# Design review: a minibinder against ribose-5-phosphate isomerase B

Target, ribose-5-phosphate isomerase B: MMKIGMACDHGAYTYKEEIKQMLIDEGHEVVDCGCHDTNSVDYPDMAKACADLVANKEVDKGIVMCGTGIGISIAANKVKGIRCALCTDVTMARLTREHNDANMLSMGQRTTGIETCKDIVHTFLNTPFSEGERHKGRIAKISAIEDAQ

Starting binder, 64 residues: SEAAKQRKLKRLRKELRRVQRAKKREVKAVKAAGGDPSPRENAIKRRYAEEIVALLRQIRLAKR

Predicted starting complex, target first:
Amino acid sequence: MMKIGMACDHGAYTYKEEIKQMLIDEGHEVVDCGCHDTNSVDYPDMAKACADLVANKEVDKGIVMCGTGIGISIAANKVKGIRCALCTDVTMARLTREHNDANMLSMGQRTTGIETCKDIVHTFLNTPFSEGERHKGRIAKISAIEDAQ
Amino acid sequence: SEAAKQRKLKRLRKELRRVQRAKKREVKAVKAAGGDPSPRENAIKRRYAEEIVALLRQIRLAKR
Repeated sequence: MMKIGMACDHGAYTYKEEIKQMLIDEGHEVVDCGCHDTNSVDYPDMAKACADLVANKEVDKGIVMCGTGIGISIAANKVKGIRCALCTDVTMARLTREHNDANMLSMGQRTTGIETCKDIVHTFLNTPFSEGERHKGRIAKISAIEDAQ
Repeated sequence: SEAAKQRKLKRLRKELRRVQRAKKREVKAVKAAGGDPSPRENAIKRRYAEEIVALLRQIRLAKR
């Protein structure tokens, strides 16, 4: 059982709801930051709400979605301590966990089909960080860039 | 049929629980052995990850 933060804009509302229900059915706790209907919202607000939960350790991982997953991933990555990976397939989901220790996943409802999104989510949540020293060193450099801002 | 679907789901969920319990037991054992368990713990999780993901996918397909 994990605590999972979720957020999306209106362009990914239906996928976010379906993935949320899948995770609840699997015994996870979901903190749903929105959006909560199909009315227009600004994806940076949704990204920040979910990213703050992850950064503050209120949830174990975050999942964010918009039409392509690109904008919401950009916004999430502005939050200190966040490494959000846009994934379009399970290989990306596995490698970002193994290599980048990504703490947030981003996907696009318009660019990735729902069954692929579910596969990505399962891989992301079940793949541990590899603990490789080269990867730790590169992650430290990412953090140093962030800290210098 | 609905009965066959429910029998398959029951079988798959039972297998998923068995695999998750096996992973949990191995993780607990490396934590009890002392030292920094994180690399050993993650190696165990990695070995089980493909099987867990495959079972989760099979459960989703069987629900259809």

The site combined a helical surface with an adjoining loop. On the target's helices, acidic Glu115 and Asp119 lay beside Lys118, His122, Thr123 and Asn126, flanked by Met22, Asp25 and Glu26. The loop ran from Thr127 to Glu131. The binder's second helix spanned both regions.

All structures and binding outcomes here were computed, not measured. Each mutant was built on and compared with the best design so far, called the template.

## 1. Lys45 to Val, Arg46 to Leu, Arg60 to Leu, Lys63 to Arg

Binder Lys45 and Arg46 rested against target Pro128. Arg60 formed salt bridges with target Glu115 and Asp119, touched Lys118 and hydrogen-bonded to His122, while Lys63 had no lasting partner. The edits rendered the binder far less sticky in the prediction. No reliable pose emerged, so lost charge pairing at position 60 was only one possible cause.

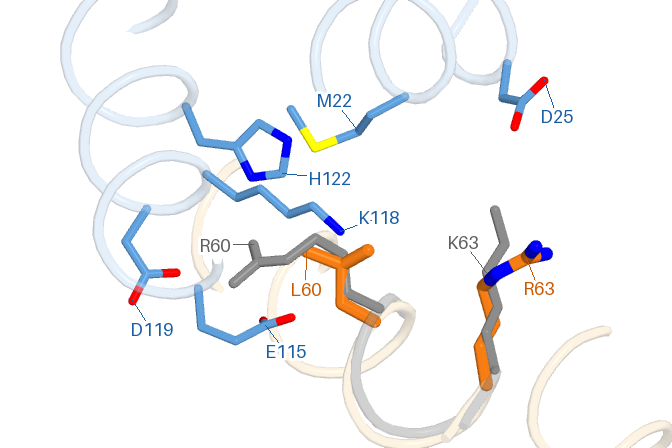
Arg60 to Leu and Lys63 to Arg, overlaid on the template's pose near target Glu115, Asp119 and His122, with old side chains gray, new ones orange and target residues blue. In every panel, a dashed line is a polar contact in that particular model; a bond that most other predictions lack is treated as absent in the text.

## 2. Arg60 to Trp, Arg64 to Leu

Both binder arginines paired with target Glu115, and Arg60 also with Asp119. Predicted binding after these edits was greatly reduced. The binder could not be placed with confidence, plausibly because hydrophobic side chains offered those acids no countercharge.

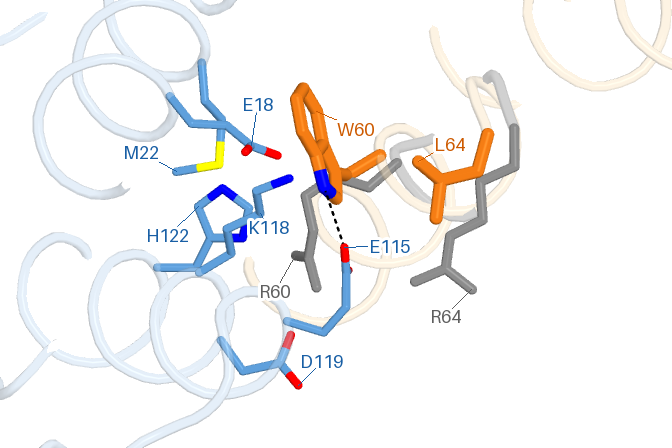
Arg60 to Trp and Arg64 to Leu, with target Glu115, Lys118, Asp119 and His122.

## 3. Arg57 to His, Arg64 to Asn

Binder Arg57 formed a salt bridge with target Asp119, as Arg64 did with Glu115. Following the edits, the modelled complex was less stable. His57 only grazed Asp119, and Asn64 held no contact. These shorter, largely neutral residues probably lacked both the reach and the charge to engage the acids.

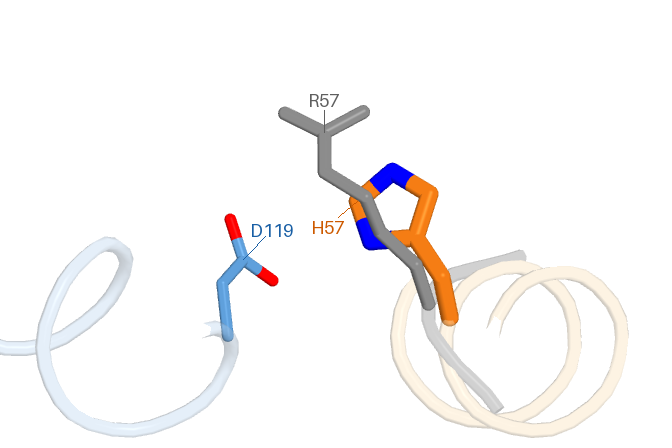
Arg57 to His, with target Asp119.

## 4. Pro39 to Lys, Ala54 to Ser

Binder Pro39 only brushed target Glu131, and Ala54 made no stable contact. Predicted affinity after the edits improved, and this mutant became the template. Lys39 lay against Glu131, while Ser54 stayed out of contact. A longer, positive side chain near an acid may have helped, as may removing a helical proline, but neither edit was tested alone.

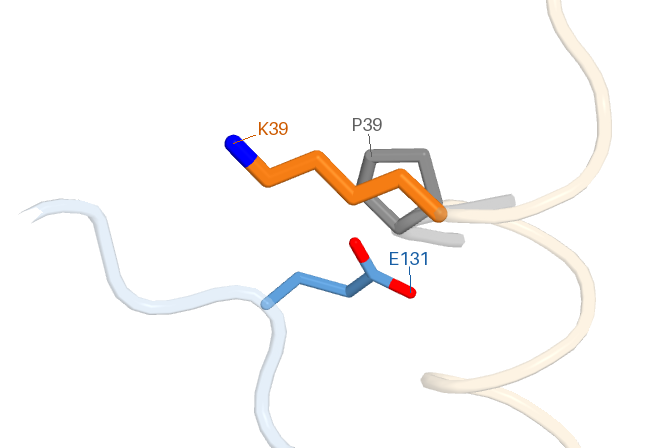
Pro39 to Lys, with target Glu131.

## 5. Lys39 to Asn, Arg64 to His

Binder Lys39 touched target Glu131, and Arg64 paired with target Glu115. With these edits introduced, the computed verdict was impaired binding. Asn39 still met Glu131, but His64 scarcely reached Glu115. Less positive charge at both ends of the interface was a possible cause.

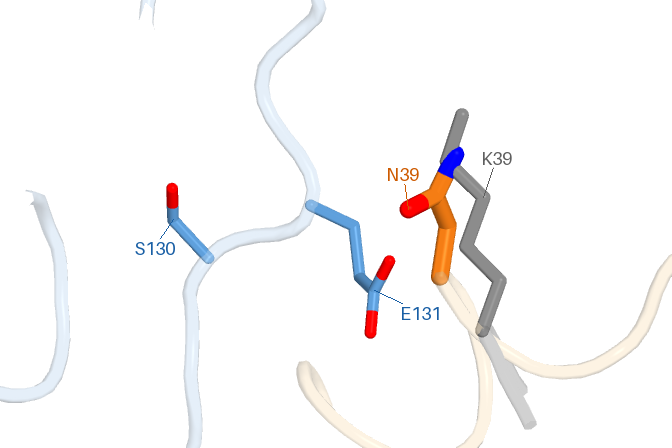
Lys39 to Asn, with target Ser130 and Glu131.

## 6. Asn42 to Arg, Lys45 to Ser

Both binder residues leaned on target Pro128, and Asn42 also hydrogen-bonded to Glu131 and the Phe129 backbone. The edits were predicted to leave the binder much less sticky. No dependable pose was found. Arginine may have been too long to replace the compact amide, or serine too short to cover the proline.

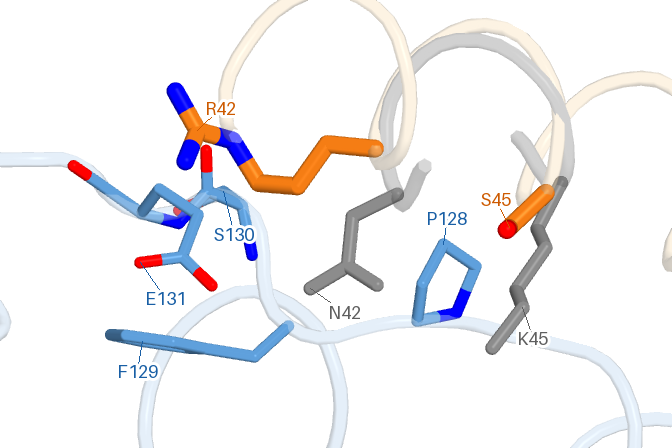
Asn42 to Arg and Lys45 to Ser, overlaid on the template's pose beside target Pro128 through Glu131.

## 7. Arg60 to Lys, Arg64 to Ala

Binder Arg60 bridged target Glu115 and Asp119 and hydrogen-bonded to His122, while Arg64 paired with Glu115. Computed binding afterward fell sharply. Lys60 kept both salt bridges but lost His122, as did binder Val53, and Ala64 had no partner. Charge at position 60 thus seemed insufficient without arginine's broad guanidinium group, although the edit at 64 may have shared the blame.

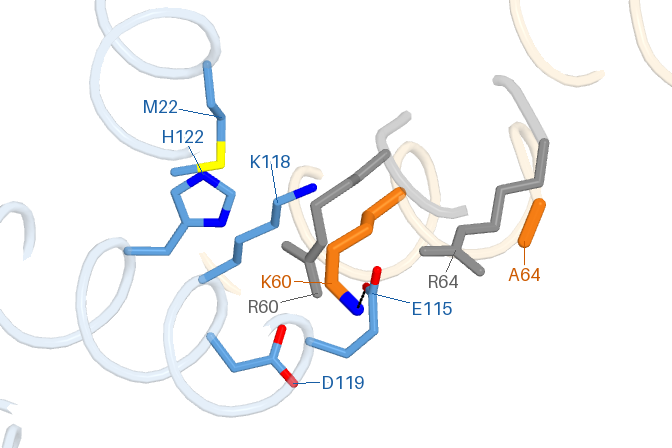
Arg60 to Lys and Arg64 to Ala, with target Glu115, Asp119 and His122.

## 8. Lys39 to Arg, Arg46 to Leu

Binder Lys39 sat against target Glu131, and Arg46 against target Pro128. Following the edits, the predicted complex was less stable. Both new residues kept those partners, so the contacts did not explain the decline.

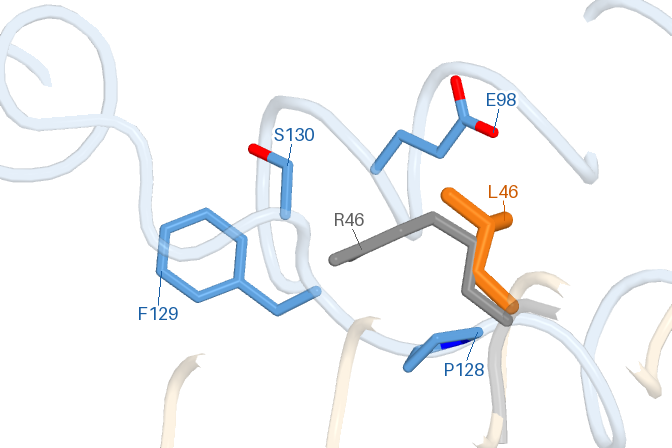
Arg46 to Leu, with target Glu98, Pro128, Phe129 and Ser130.

## 9. Lys28 to Glu, Val53 to Ile

Lys28, on the binder's first helix, had no regular target contact, while Val53 touched target His122 and Asn126. Expected affinity improved, and both edits entered the template. Ile53 now lay against target Thr123 and Asn126, and Glu28 remained unengaged. Isoleucine's extra carbon may have filled the middle of the site better, though a contribution from Glu28 could not be excluded.

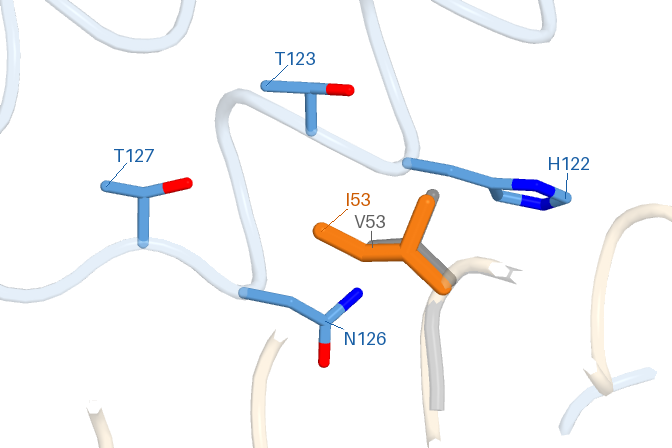
Val53 to Ile, with target His122, Thr123 and Asn126.

## 10. Lys23 to Met, Pro37 to Ser, Arg47 to Ala, Leu61 to Phe

None of these binder residues consistently touched the target. Lys23 sat in the first helix, Pro37 in the connecting loop and the others in the second helix. The computed verdict for binding was improvement, and all four edits were carried forward.

The new residues also stayed off the target. Binder Asn42 lost its hydrogen bond to target Phe129, Arg60 its hydrogen bond to His122, and Arg64 its salt bridge with Glu115. The contacts did not account for the gain, which may have arisen within the binder's fold.

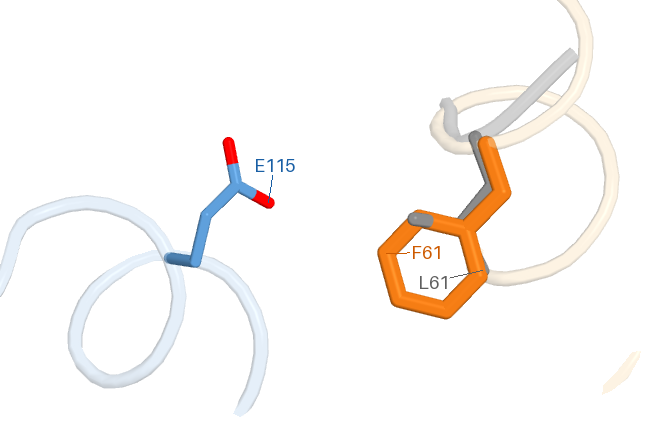
Leu61 to Phe, with target Glu115.

## 11. Lys39 to Arg, Asn42 to Asp, Lys45 to Glu, Arg60 to Lys

Binder Lys39, Asn42 and Lys45 together covered target Pro128 and Glu131, while Arg60 held target Glu115 and Asp119. The edits made the modelled binder far less sticky. Its placement was uncertain. Two new acids near Glu131 may have been repelled, compounding the loss of arginine at 60.

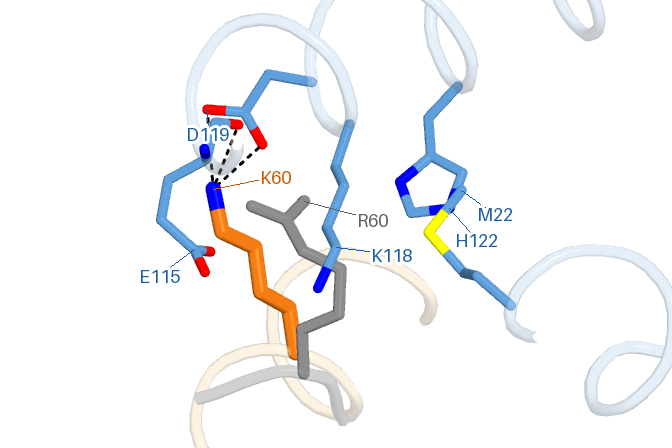
Arg60 to Lys, with target Glu115, Lys118, Asp119 and His122.

## 12. Ser38 to Thr, Asn42 to Leu, Arg46 to Asp, Arg57 to Lys

Binder Ser38 grazed target Glu131, and Asn42 hydrogen-bonded to it. Arg46 by now bonded to the backbone of target Phe129 and Ser130, and Arg57 paired with Asp119. Predicted binding after the edits was greatly reduced.

Thr38 lost contact, while Lys57 kept the salt bridge. Leu42 and Asp46 touched the loop without hydrogen bonds, and Asp46 approached target Glu98. The missing bonds and like-charge repulsion were the likeliest causes.

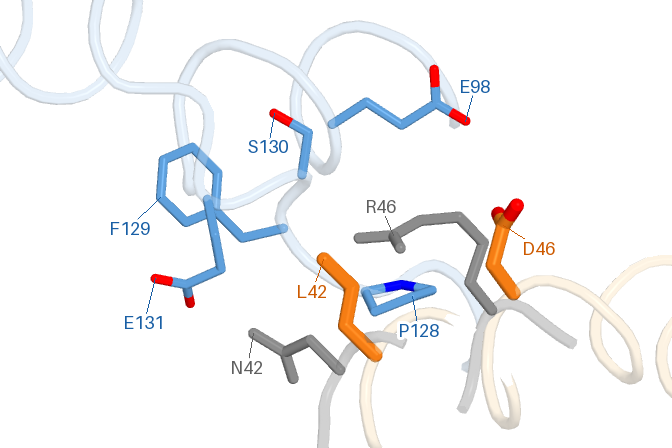
Asn42 to Leu and Arg46 to Asp, with target Glu98 and Pro128 through Glu131.

## 13. Lys39 to Ile, Leu56 to Ile

Binder Lys39 met target Glu131, and Leu56 lay against target Glu26 and His122. Following the edits, the computed complex was much less stable. Ile39 retained its contact without the charge, and Ile56 reached only His122. Branching nearer the backbone may have fitted position 56 poorly, but the two effects were not separated.

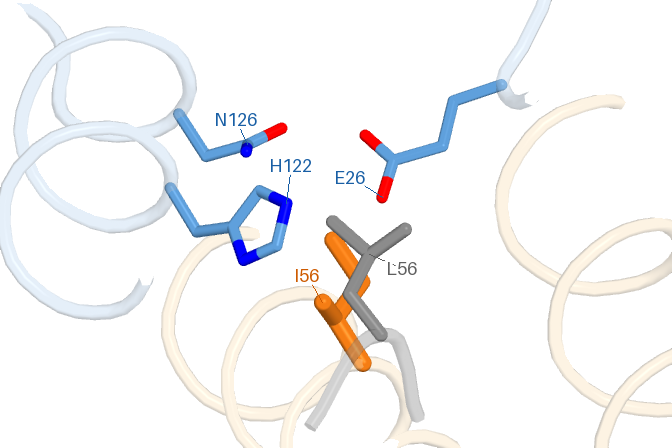
Leu56 to Ile, with target Glu26, His122 and Asn126.

## 14. Ile53 to Val, Arg60 to Ser

Binder Ile53 touched target Thr123 and Asn126, and Arg60 bridged target Glu115 and Asp119. Predicted affinity dropped steeply. Val53 returned to its earlier partners, while Ser60 hardly reached Glu115 and Lys118. Binder Lys63 gained a salt bridge with target Asp25, and Asn42 regained its bond to target Phe129, but these apparently could not offset the losses.

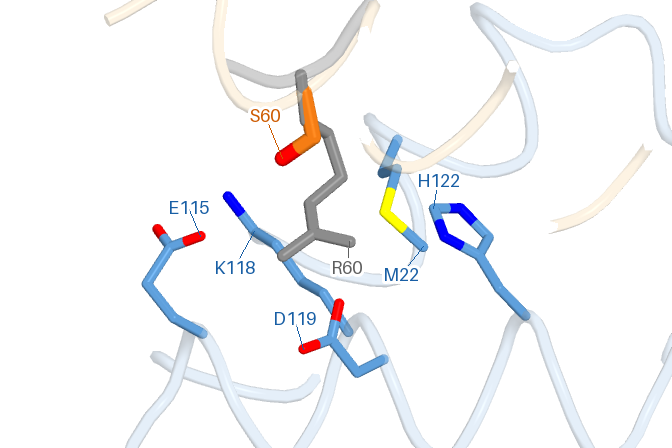
Arg60 to Ser, with target Glu115, Lys118, Asp119 and His122.

## 15. Lys39 to Leu, Asn42 to Glu

Binder Lys39 rested on target Glu131, to which Asn42 hydrogen-bonded. With the edits in place, the predicted verdict was weaker binding. Leu39 kept its contact, and Glu42 touched target Pro128, Ser130 and Glu131 without the hydrogen bond. A more negative surface facing Glu131 probably hurt, even though binder Arg64 recovered its salt bridge with target Glu115.

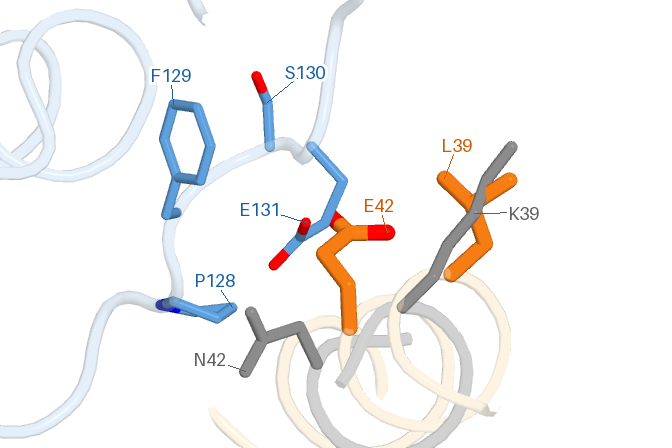
Asn42 to Glu and Lys39 to Leu, with target Pro128 through Glu131.

## 16. Ser38 to Thr, Arg57 to Leu, Arg60 to Gln, Lys63 to Ile

Binder Ser38 and Lys63 skimmed target Glu131 and Asp25, respectively. Both arginines paired with target Asp119, and Arg60 also with Glu115. The edits left the binder far less sticky by prediction.

Leu57 touched Asp119 and Gln60 touched target His122, but the salt bridges were gone, probably the main cost. Thr38 remained marginal and Ile63 lost contact. Binder Leu56 let go of target Glu26, while binder Ile52 gained target Asn126.

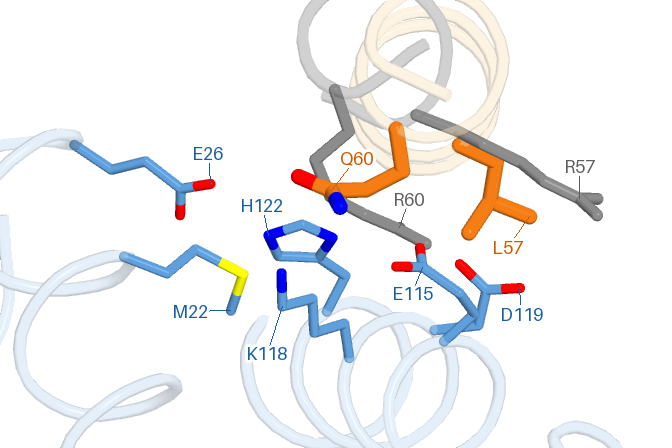
Arg60 to Gln and Arg57 to Leu, with target Glu115, Asp119 and His122.

## 17. Lys39 to Arg, Asn42 to Met, Lys45 to Tyr, Ile53 to Ser

The first three binder residues lined the target loop at Pro128 and Glu131, and Ile53 covered target Thr123 and Asn126. Expected binding afterward was much reduced. Without a trustworthy pose, the cause stayed open, though lost hydrogen bonding at 42 and lost bulk at 53 were candidates.

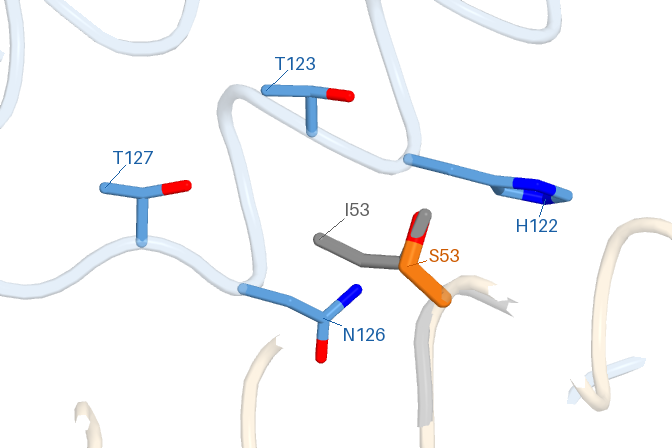
Ile53 to Ser, overlaid on the template's pose near target His122, Thr123 and Asn126.

## 18. Leu56 to Trp, Phe61 to His

Binder Leu56 contacted target Glu26 and His122, and Phe61 had no persistent partner. Following the edits, the modelled complex was far less stable. Trp56 kept both contacts, and His61 made none. Binder Ile52 reached target Asn126, and Arg60 came close to the like charge of target Lys118. The bulky indole may have shifted the helix, though the contacts gave no clear explanation.

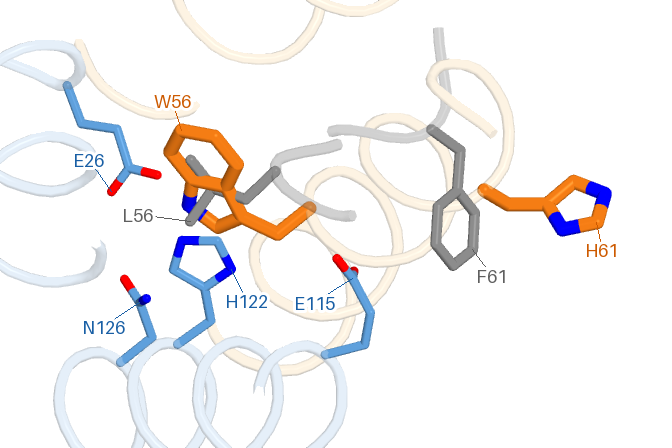
Leu56 to Trp and Phe61 to His, with target Glu26, Glu115, His122 and Asn126.

## The final design and what the target wants

The best design was mutant 10: SEAAKQRKLKRLRKELRRVQRAMKREVEAVKAAGGDSSKRENAIKRAYAEEIISLLRQIRFAKR

It carried Lys23 to Met, Lys28 to Glu, Pro37 to Ser, Pro39 to Lys, Arg47 to Ala, Val53 to Ile, Ala54 to Ser and Leu61 to Phe. Its predicted binding was far better than the starting binder's, and its interface was modelled with confidence.

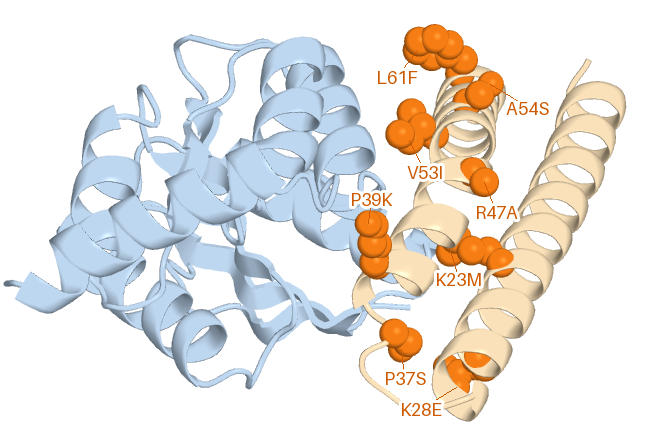
The final complex, with the target pale blue, the binder pale orange and side chains changed from the start as orange spheres.

The predictions favored arginines at binder positions 57 and 60, both facing target Asp119, with Arg60 also reaching Glu115. Every mutant that replaced Arg60 fared far worse, even with lysine, whereas the Arg64 salt bridge appeared dispensable. In the middle, they favored medium-sized aliphatic residues: Ile53 against target Thr123 and Asn126, and Leu56 against target Glu26 and His122. At the target loop, they favored binder Lys39 beside Glu131, the small amide of Asn42 bonding to that acid, Lys45 over Pro128, and Arg46 bonding to the backbone.

Because edits always came in groups, these preferences remained inferences. The predictions disfavored mutants with acids at binder positions 42, 45 or 46, neutral residues at 57 or 60, or a bulkier or differently branched side chain at 56.